Target: DUF1653 domain-containing protein from Candidatus Nomurabacteria (possibly a single domain of it)

Target sequence: MGNKLKTPELGFYYHYKHDSNGEVNNYAYEVLNIAHHTEIDGLDESAMVVYRPLYDASVYKIGKHWDVRSLQMFMESVIKDGKKMLRFTKIIDSKVISKLEKIKEIMYGK

Starting binder: GLSREQRRRVVRHLAELAARENGGALAAFFADLLDDDPDTLEEVLAMRESSPLARGYSPEQIRQLWDRAVRLVEAEDQ

Co-folded model of the target and the binder:
Amino acid sequence: MGNKLKTPELGFYYHYKHDSNGEVNNYAYEVLNIAHHTEIDGLDESAMVVYRPLYDASVYKIGKHWDVRSLQMFMESVIKDGKKMLRFTKIIDSKVISKLEKIKEIMYGK
Amino acid sequence: GLSREQRRRVVRHLAELAARENGGALAAFFADLLDDDPDTLEEVLAMRESSPLARGYSPEQIRQLWDRAVRLVEAEDQ
């Protein structure tokens, strides 16, 4: 019985609803860390992915913030248009990464 | 269907209703949905299955909140 959790690599990700015909940062996120939710029992269930959006679409008045998602849900596959795909897919295209780094610097400073 | 902006308002209403009537865990689950912009109740219920935050709440409880949140958004747009 293994105790090691699979966790996402840090970096930039697209949510499966990303529209390649839209802006490069549409549904784009940066995974920053993994955290433990102290009120949730169980090793797997308490693991949370800490991430932030690379677009300004918050409905909250307080501005930019970090978001949290359970590790299970962050890592799972979904069905879209009859095709299985990841909920979040790591971005590896260096041209896209370069553009998102500029956007990140504008939005967050780092 | 609902526009992206309408879907975000539905999620905001879901989180607010849950915070008032159910508790912080369900409210946090709905707040997480802002990054998914769910189109349908079926999408929300599928995400319920994968969330420790939503575990204590039945599909029927979530359906009732969803229906109320959609009606609020529809009323705001009239």

All structures and all shifts in binding described here were computed, and none was checked by measurement.

## Trial 1

With L34→Y, D37→E and S51→D, the binder came out level with the start in the prediction, and the start was kept. Y34, in helix 2, touched target Y60 but lost the leucine's contact with V59. In the loops, E37 repeated the aspartate's hydrogen bonds to target K17 and Y27, and D51 moved against target M73.

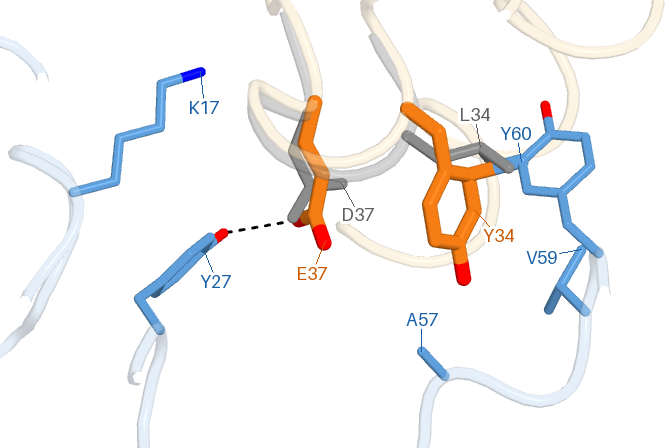
D37→E and L34→Y near target K17, Y27, V59 and Y60, with old side chains gray, new ones orange and target residues blue. Each close-up shows one of several predicted models, with close polar atoms joined by dashes; the text goes by what most predictions agree on, which may be fewer bonds.

## Trial 2

R8→L, L34→Y and S51→D came out behind in the prediction. No reliable complex emerged. R8, in helix 1, had hydrogen-bonded to the backbone of target A57, which a leucine side chain cannot do. The other replacements had been tolerated in trial 1, casting suspicion on L8.

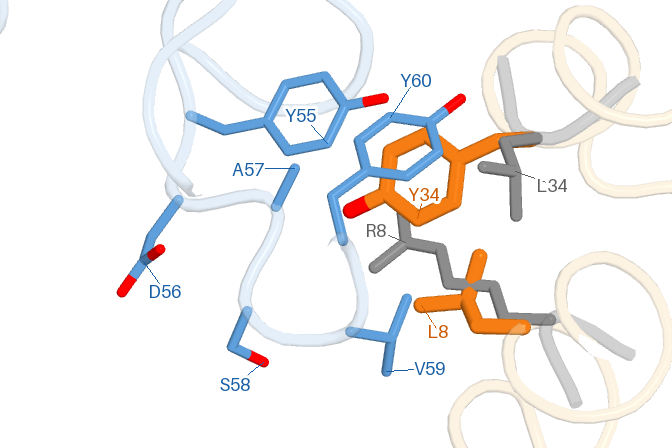
L34→Y and R8→L near target A57, V59 and Y60.

## Trial 3

D32→I, D37→E and S51→D came out far ahead in the prediction, giving a new best design so far. In helix 2, D32 had made a backbone hydrogen bond to target R69, whereas I32 lay against R69 and M73. Binder F29 also reached target M73, and L53 reached target I40. Since E37 and D51 had appeared in the level first trial, nonpolar packing by I32 was the likeliest source of the gain. All three were carried forward.

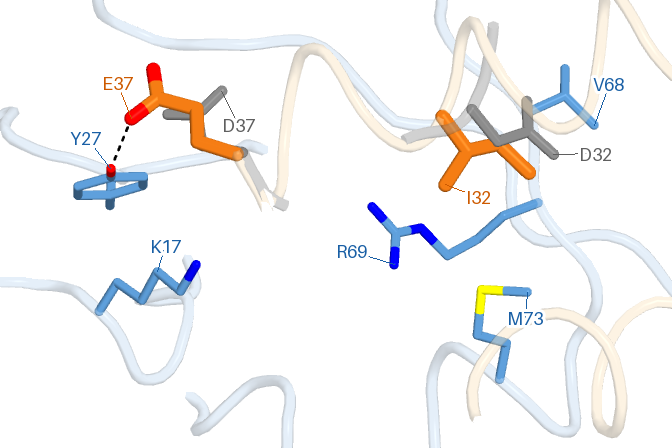
D37→E and D32→I near target K17, Y27, R69 and M73.

## Trial 4

The prediction put R8→A, E43→R and M47→Q far behind the best design so far. The binder could not be placed reliably. In helix 3, E43 had bonded to target Y16 and K17, and M47 had rested on target M73, while R8 no longer had a stable partner. A positive charge facing the lysine and a polar group facing the methionine were both plausible costs.

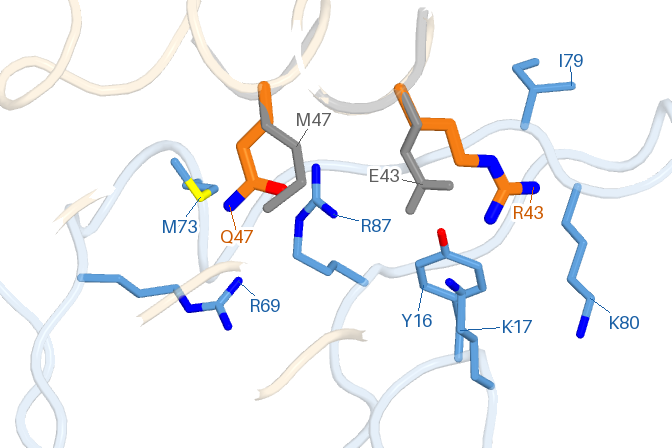
M47→Q and E43→R, laid onto the earlier design's pose, near target Y16, K17 and M73.

## Trial 5

D35→F, E37→Y and R55→K came out far behind in the prediction, with no dependable binding arrangement. D35 had hydrogen-bonded to target Y29 and Y51, E37 to target K17 and Y27, and R55 had paired with target E45. Bulky rings may have fitted poorly in place of the acids.

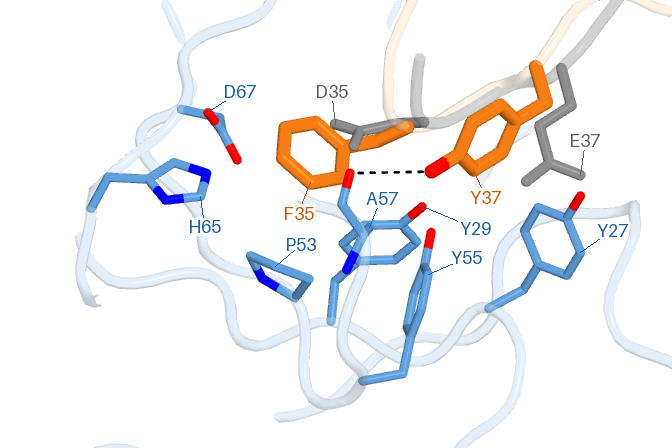
D35→F and E37→Y near target Y27, Y29 and D67.

## Trial 6

A variant carrying D36→A and S50→R finished far behind in the prediction. Its position on the target was uncertain. D36, in helix 2, had hydrogen-bonded to target H15 and formed salt bridges with R69 and R87, all beyond an alanine side chain. The other replacement removed the serine's hydrogen bond to target E76, so either could have mattered.

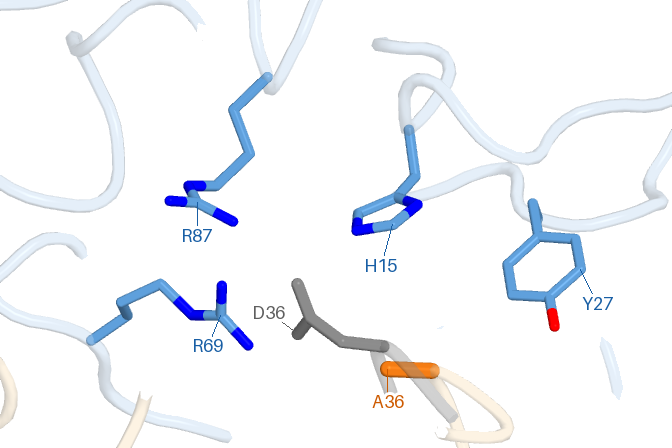
D36→A near target H15, R69 and R87.

## Trial 7

R4→H, E37→D and E43→L also came out far behind in the prediction, without a trustworthy complex. R4 had leaned on target Y27. Aspartate at 37 had made the same contacts as glutamate in the starting design, so losing R4, or the salt bridge from E43 to target K17, seemed more likely to blame.

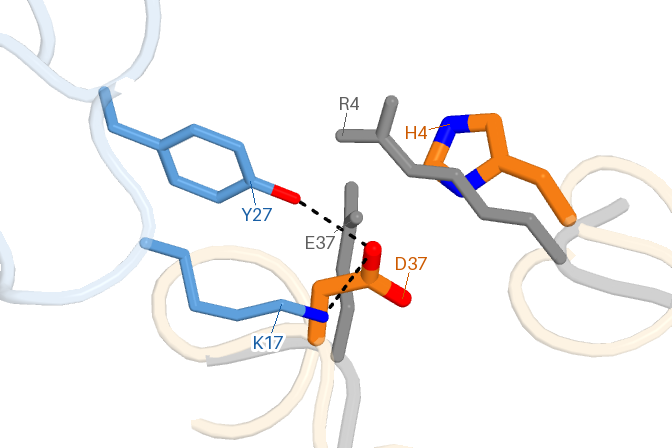
E37→D and R4→H near target K17 and Y27.

## Trial 8

D39→F with R55→K left the binder far behind in the prediction. No convincing placement was found. Both loop residues had formed salt bridges, D39 with target K17 and R55 with target E45. Phenylalanine removed a charge, and lysine kept one with shorter reach, but their effects could not be separated.

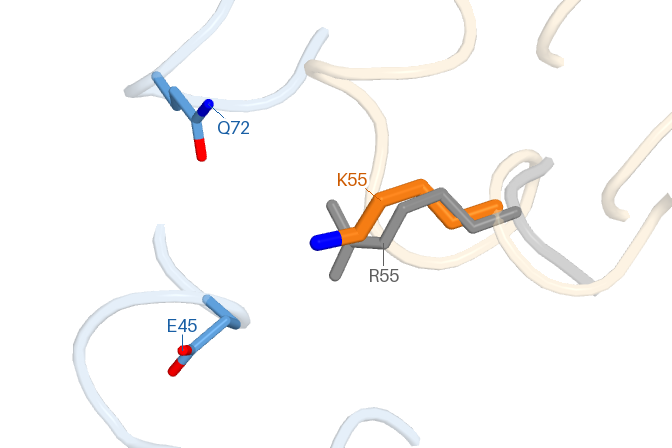
R55→K near target E45 and Q72.

## Trial 9

I32→Q and E43→W came out far behind in the prediction. Q32 traded nonpolar packing for hydrogen bonds to target R69 and S70, while W43 gave up the bonds to target Y16 and K17. The binder shifted, and F29 left target M73. The new hydrogen bonds apparently did not make up for these losses.

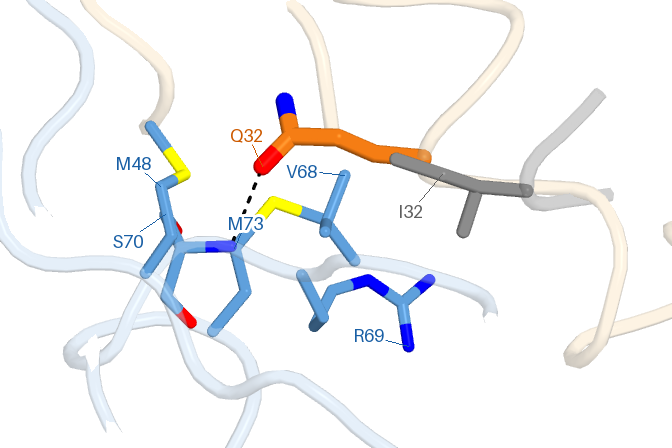
I32→Q near target R69, S70 and M73.

## Trial 10

L34→Y and E49→A came out ahead in the prediction, and both entered the best design so far. Y34 lay against target Y60 as leucine had, and A49, in helix 3, only grazed target Q72, like the glutamate before it. Binder D35 regained packing with target Y51. Aromatic contact may have helped, but Y34 had brought no evident gain in trial 1, and these small changes did not clearly explain the result.

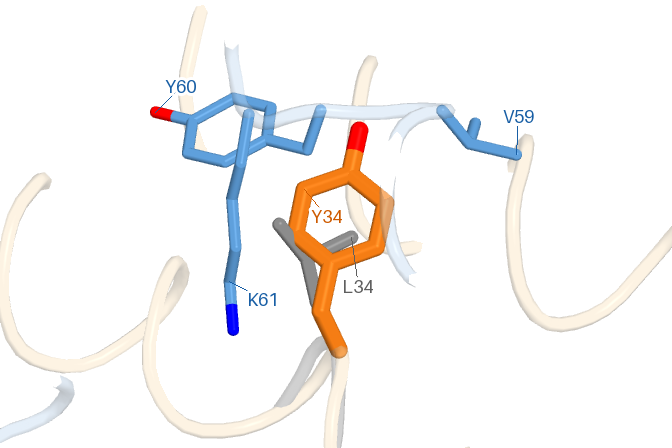
L34→Y near target V59, Y60 and K61.

## Trial 11

Y34→L together with S50→W fell far behind in the prediction. L34 still met target Y60. W50 kept the serine's interactions with target S70, Q72, M73 and E76 and added packing against E76, so lost contacts did not account for the drop.

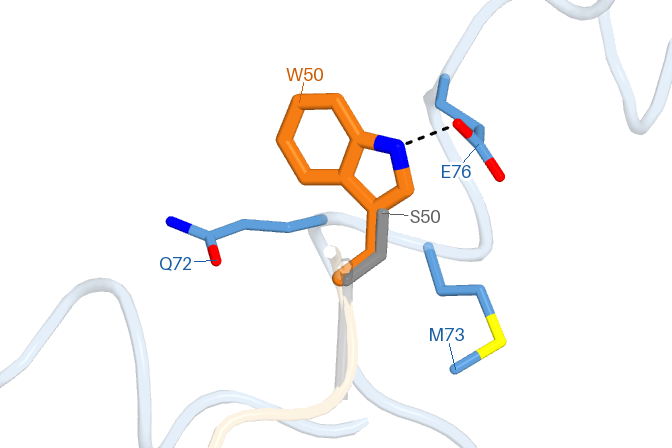
S50→W near target Q72, M73 and E76.

## Trial 12

In the prediction, I32→F and E43→D came out far behind. F32 extended its contacts to target M48 and V68, but binder F29 lost target M73 and S50 lost target S70 and Q72. D43 held neither target Y16 nor K17. The ring may have displaced its neighbours, and the shorter acid may have lacked reach.

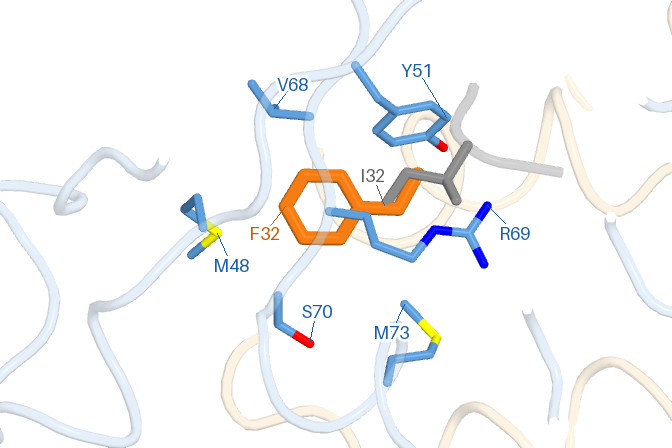
I32→F near target M48, V68, R69 and M73.

## Trial 13

The pair I32→V and P52→L ended far behind in the prediction. The smaller V32 kept target M73 but swapped packing against R69 for a backbone hydrogen bond. L52 lost the proline's contact with target I40, and the binder shifted. Proline's rigidity may have been holding that loop in place.

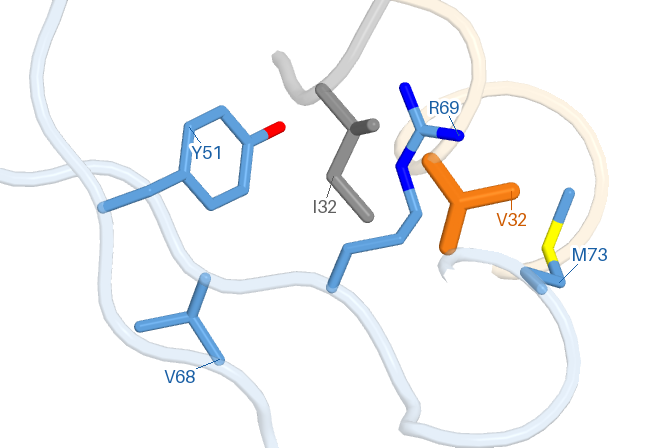
I32→V near target R69 and M73.

## Trial 14

R4→Y, P52→Q and L53→V came out far behind in the prediction. Y4 lost target Y27, Q52 only brushed target I40, and V53 no longer held it. A polar residue and a shorter one probably covered this nonpolar spot poorly.

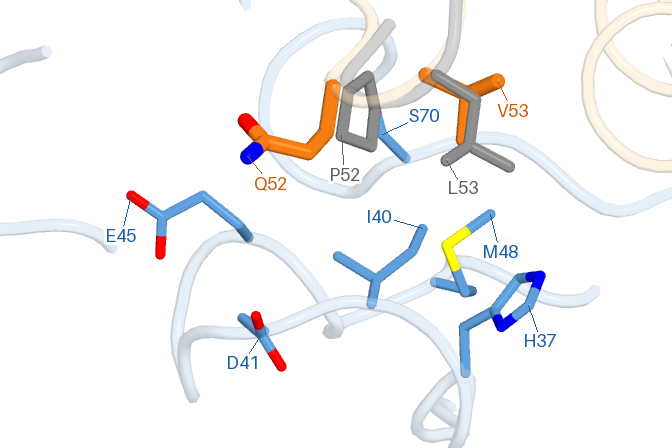
P52→Q and L53→V near target I40, D41 and E45.

## Trial 15

Y34→L and A49→Y placed the binder behind in the prediction. L34 still touched target Y60 and Y49 hardly met target Q72, but binder I32 lost target M73. The larger drop in trial 11, which shared L34, suggested that W50 had carried a cost of its own.

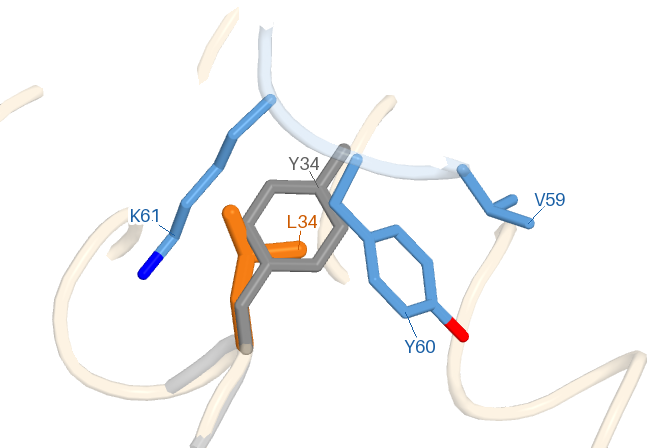
Y34→L near target V59, Y60 and K61.

## Trial 16

Y34→V and D51→S came out far behind in the prediction. V34 stayed against target Y60, but S51 drew back from target M73. Binder I32 also lost M73, and L53 lost target I40, suggesting a looser hold on both nonpolar residues.

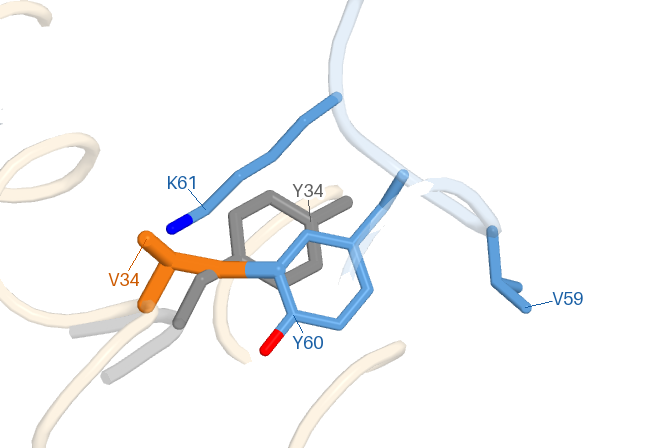
Y34→V near target V59, Y60 and K61.

## Trial 17

With R4→F, R8→E and D39→A, the design landed far behind in the prediction. F4 did not retain target Y27, E8 only skimmed target S58, and A39 lost the salt bridge to target K17. As in trial 8, removing that acid may have contributed.

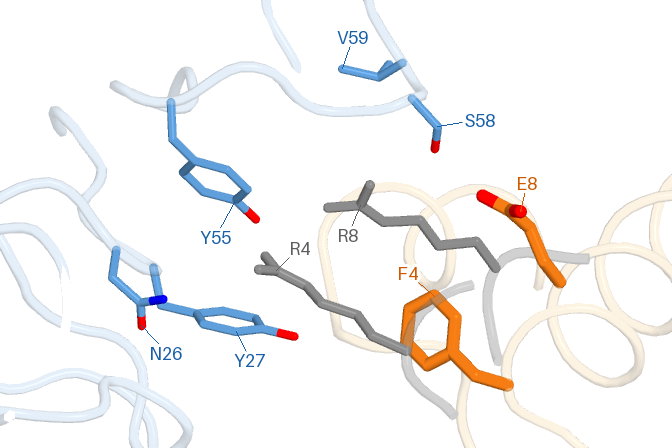
R8→E and R4→F near target Y27, S58 and V59.

## Trial 18

I32→Q, Y34→F and P52→M came out far behind in the prediction. Q32 kept target M73 but no longer packed against R69, F34 moved from target Y60 to V59, and M52 left target I40. The binder shifted, as it had in trials 9 and 13, which also put a polar or smaller residue in place of I32.

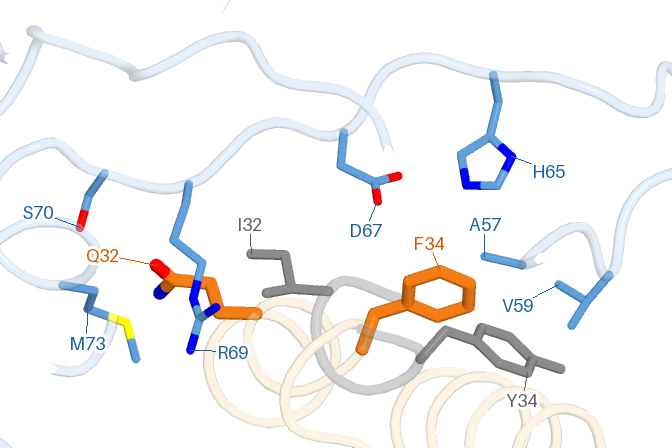
I32→Q and Y34→F near target V59, R69 and M73.

## Trial 19

The prediction left E37→R and A46→I far behind. R37 kept the backbone bond to target K17 but moved its other hydrogen bond from target Y27 to Y55, and binder R4 lost Y27. I46, in helix 3, found no stable partner. A positive charge near target K17 may have been unfavorable.

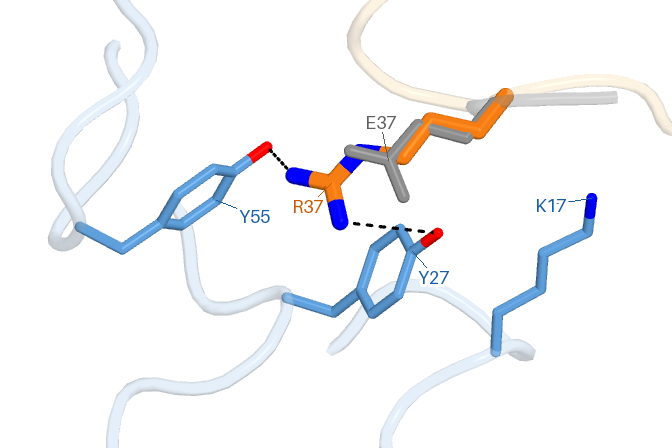
E37→R near target K17, Y27 and Y55.

## What the predictions favor

The best design overall came from trial 10. It carried D32→I, L34→Y, D37→E, E49→A and S51→D, and came out far ahead of the start in the prediction, with a confidently modelled interface.

Final binder: GLSREQRRRVVRHLAELAARENGGALAAFFAILYDDEPDTLEEVLAMRASDPLARGYSPEQIRQLWDRAVRLVEAEDQ

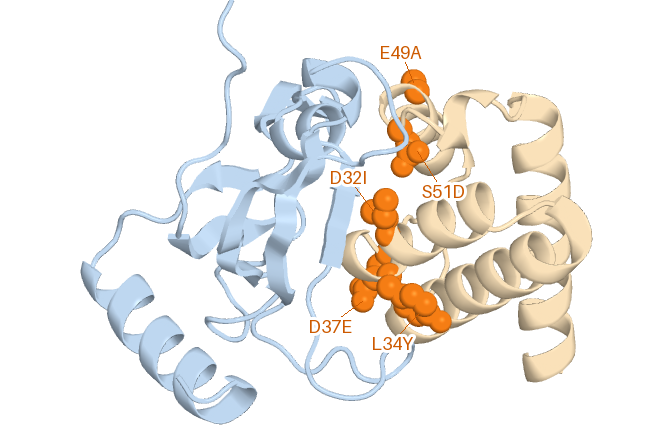
The whole final complex, with the target pale blue, the binder pale orange and side chains that differ from the start as orange spheres.

Replacements always came in groups, so preferences at single positions remain inferences. The predictions favored acids at binder positions 35, 36, 37, 39 and 43, facing target H15, Y16, K17, Y27, Y29, Y51, K61, R69 and R87. Glutamate's length appeared useful at 43. They also favored nonpolar cover for target M73 from F29, M47 and the medium-sized I32, with D51 alongside, and for target I40 from P52 and L53.

Elsewhere, the preferred design had Y34 against target Y60, a small S50 by target E76, R4 against target Y27 and R55 paired with target E45. The predictions argued against removing or reversing the acids around target K17, putting a polar, smaller or bulkier residue at 32, enlarging residue 50, or replacing P52.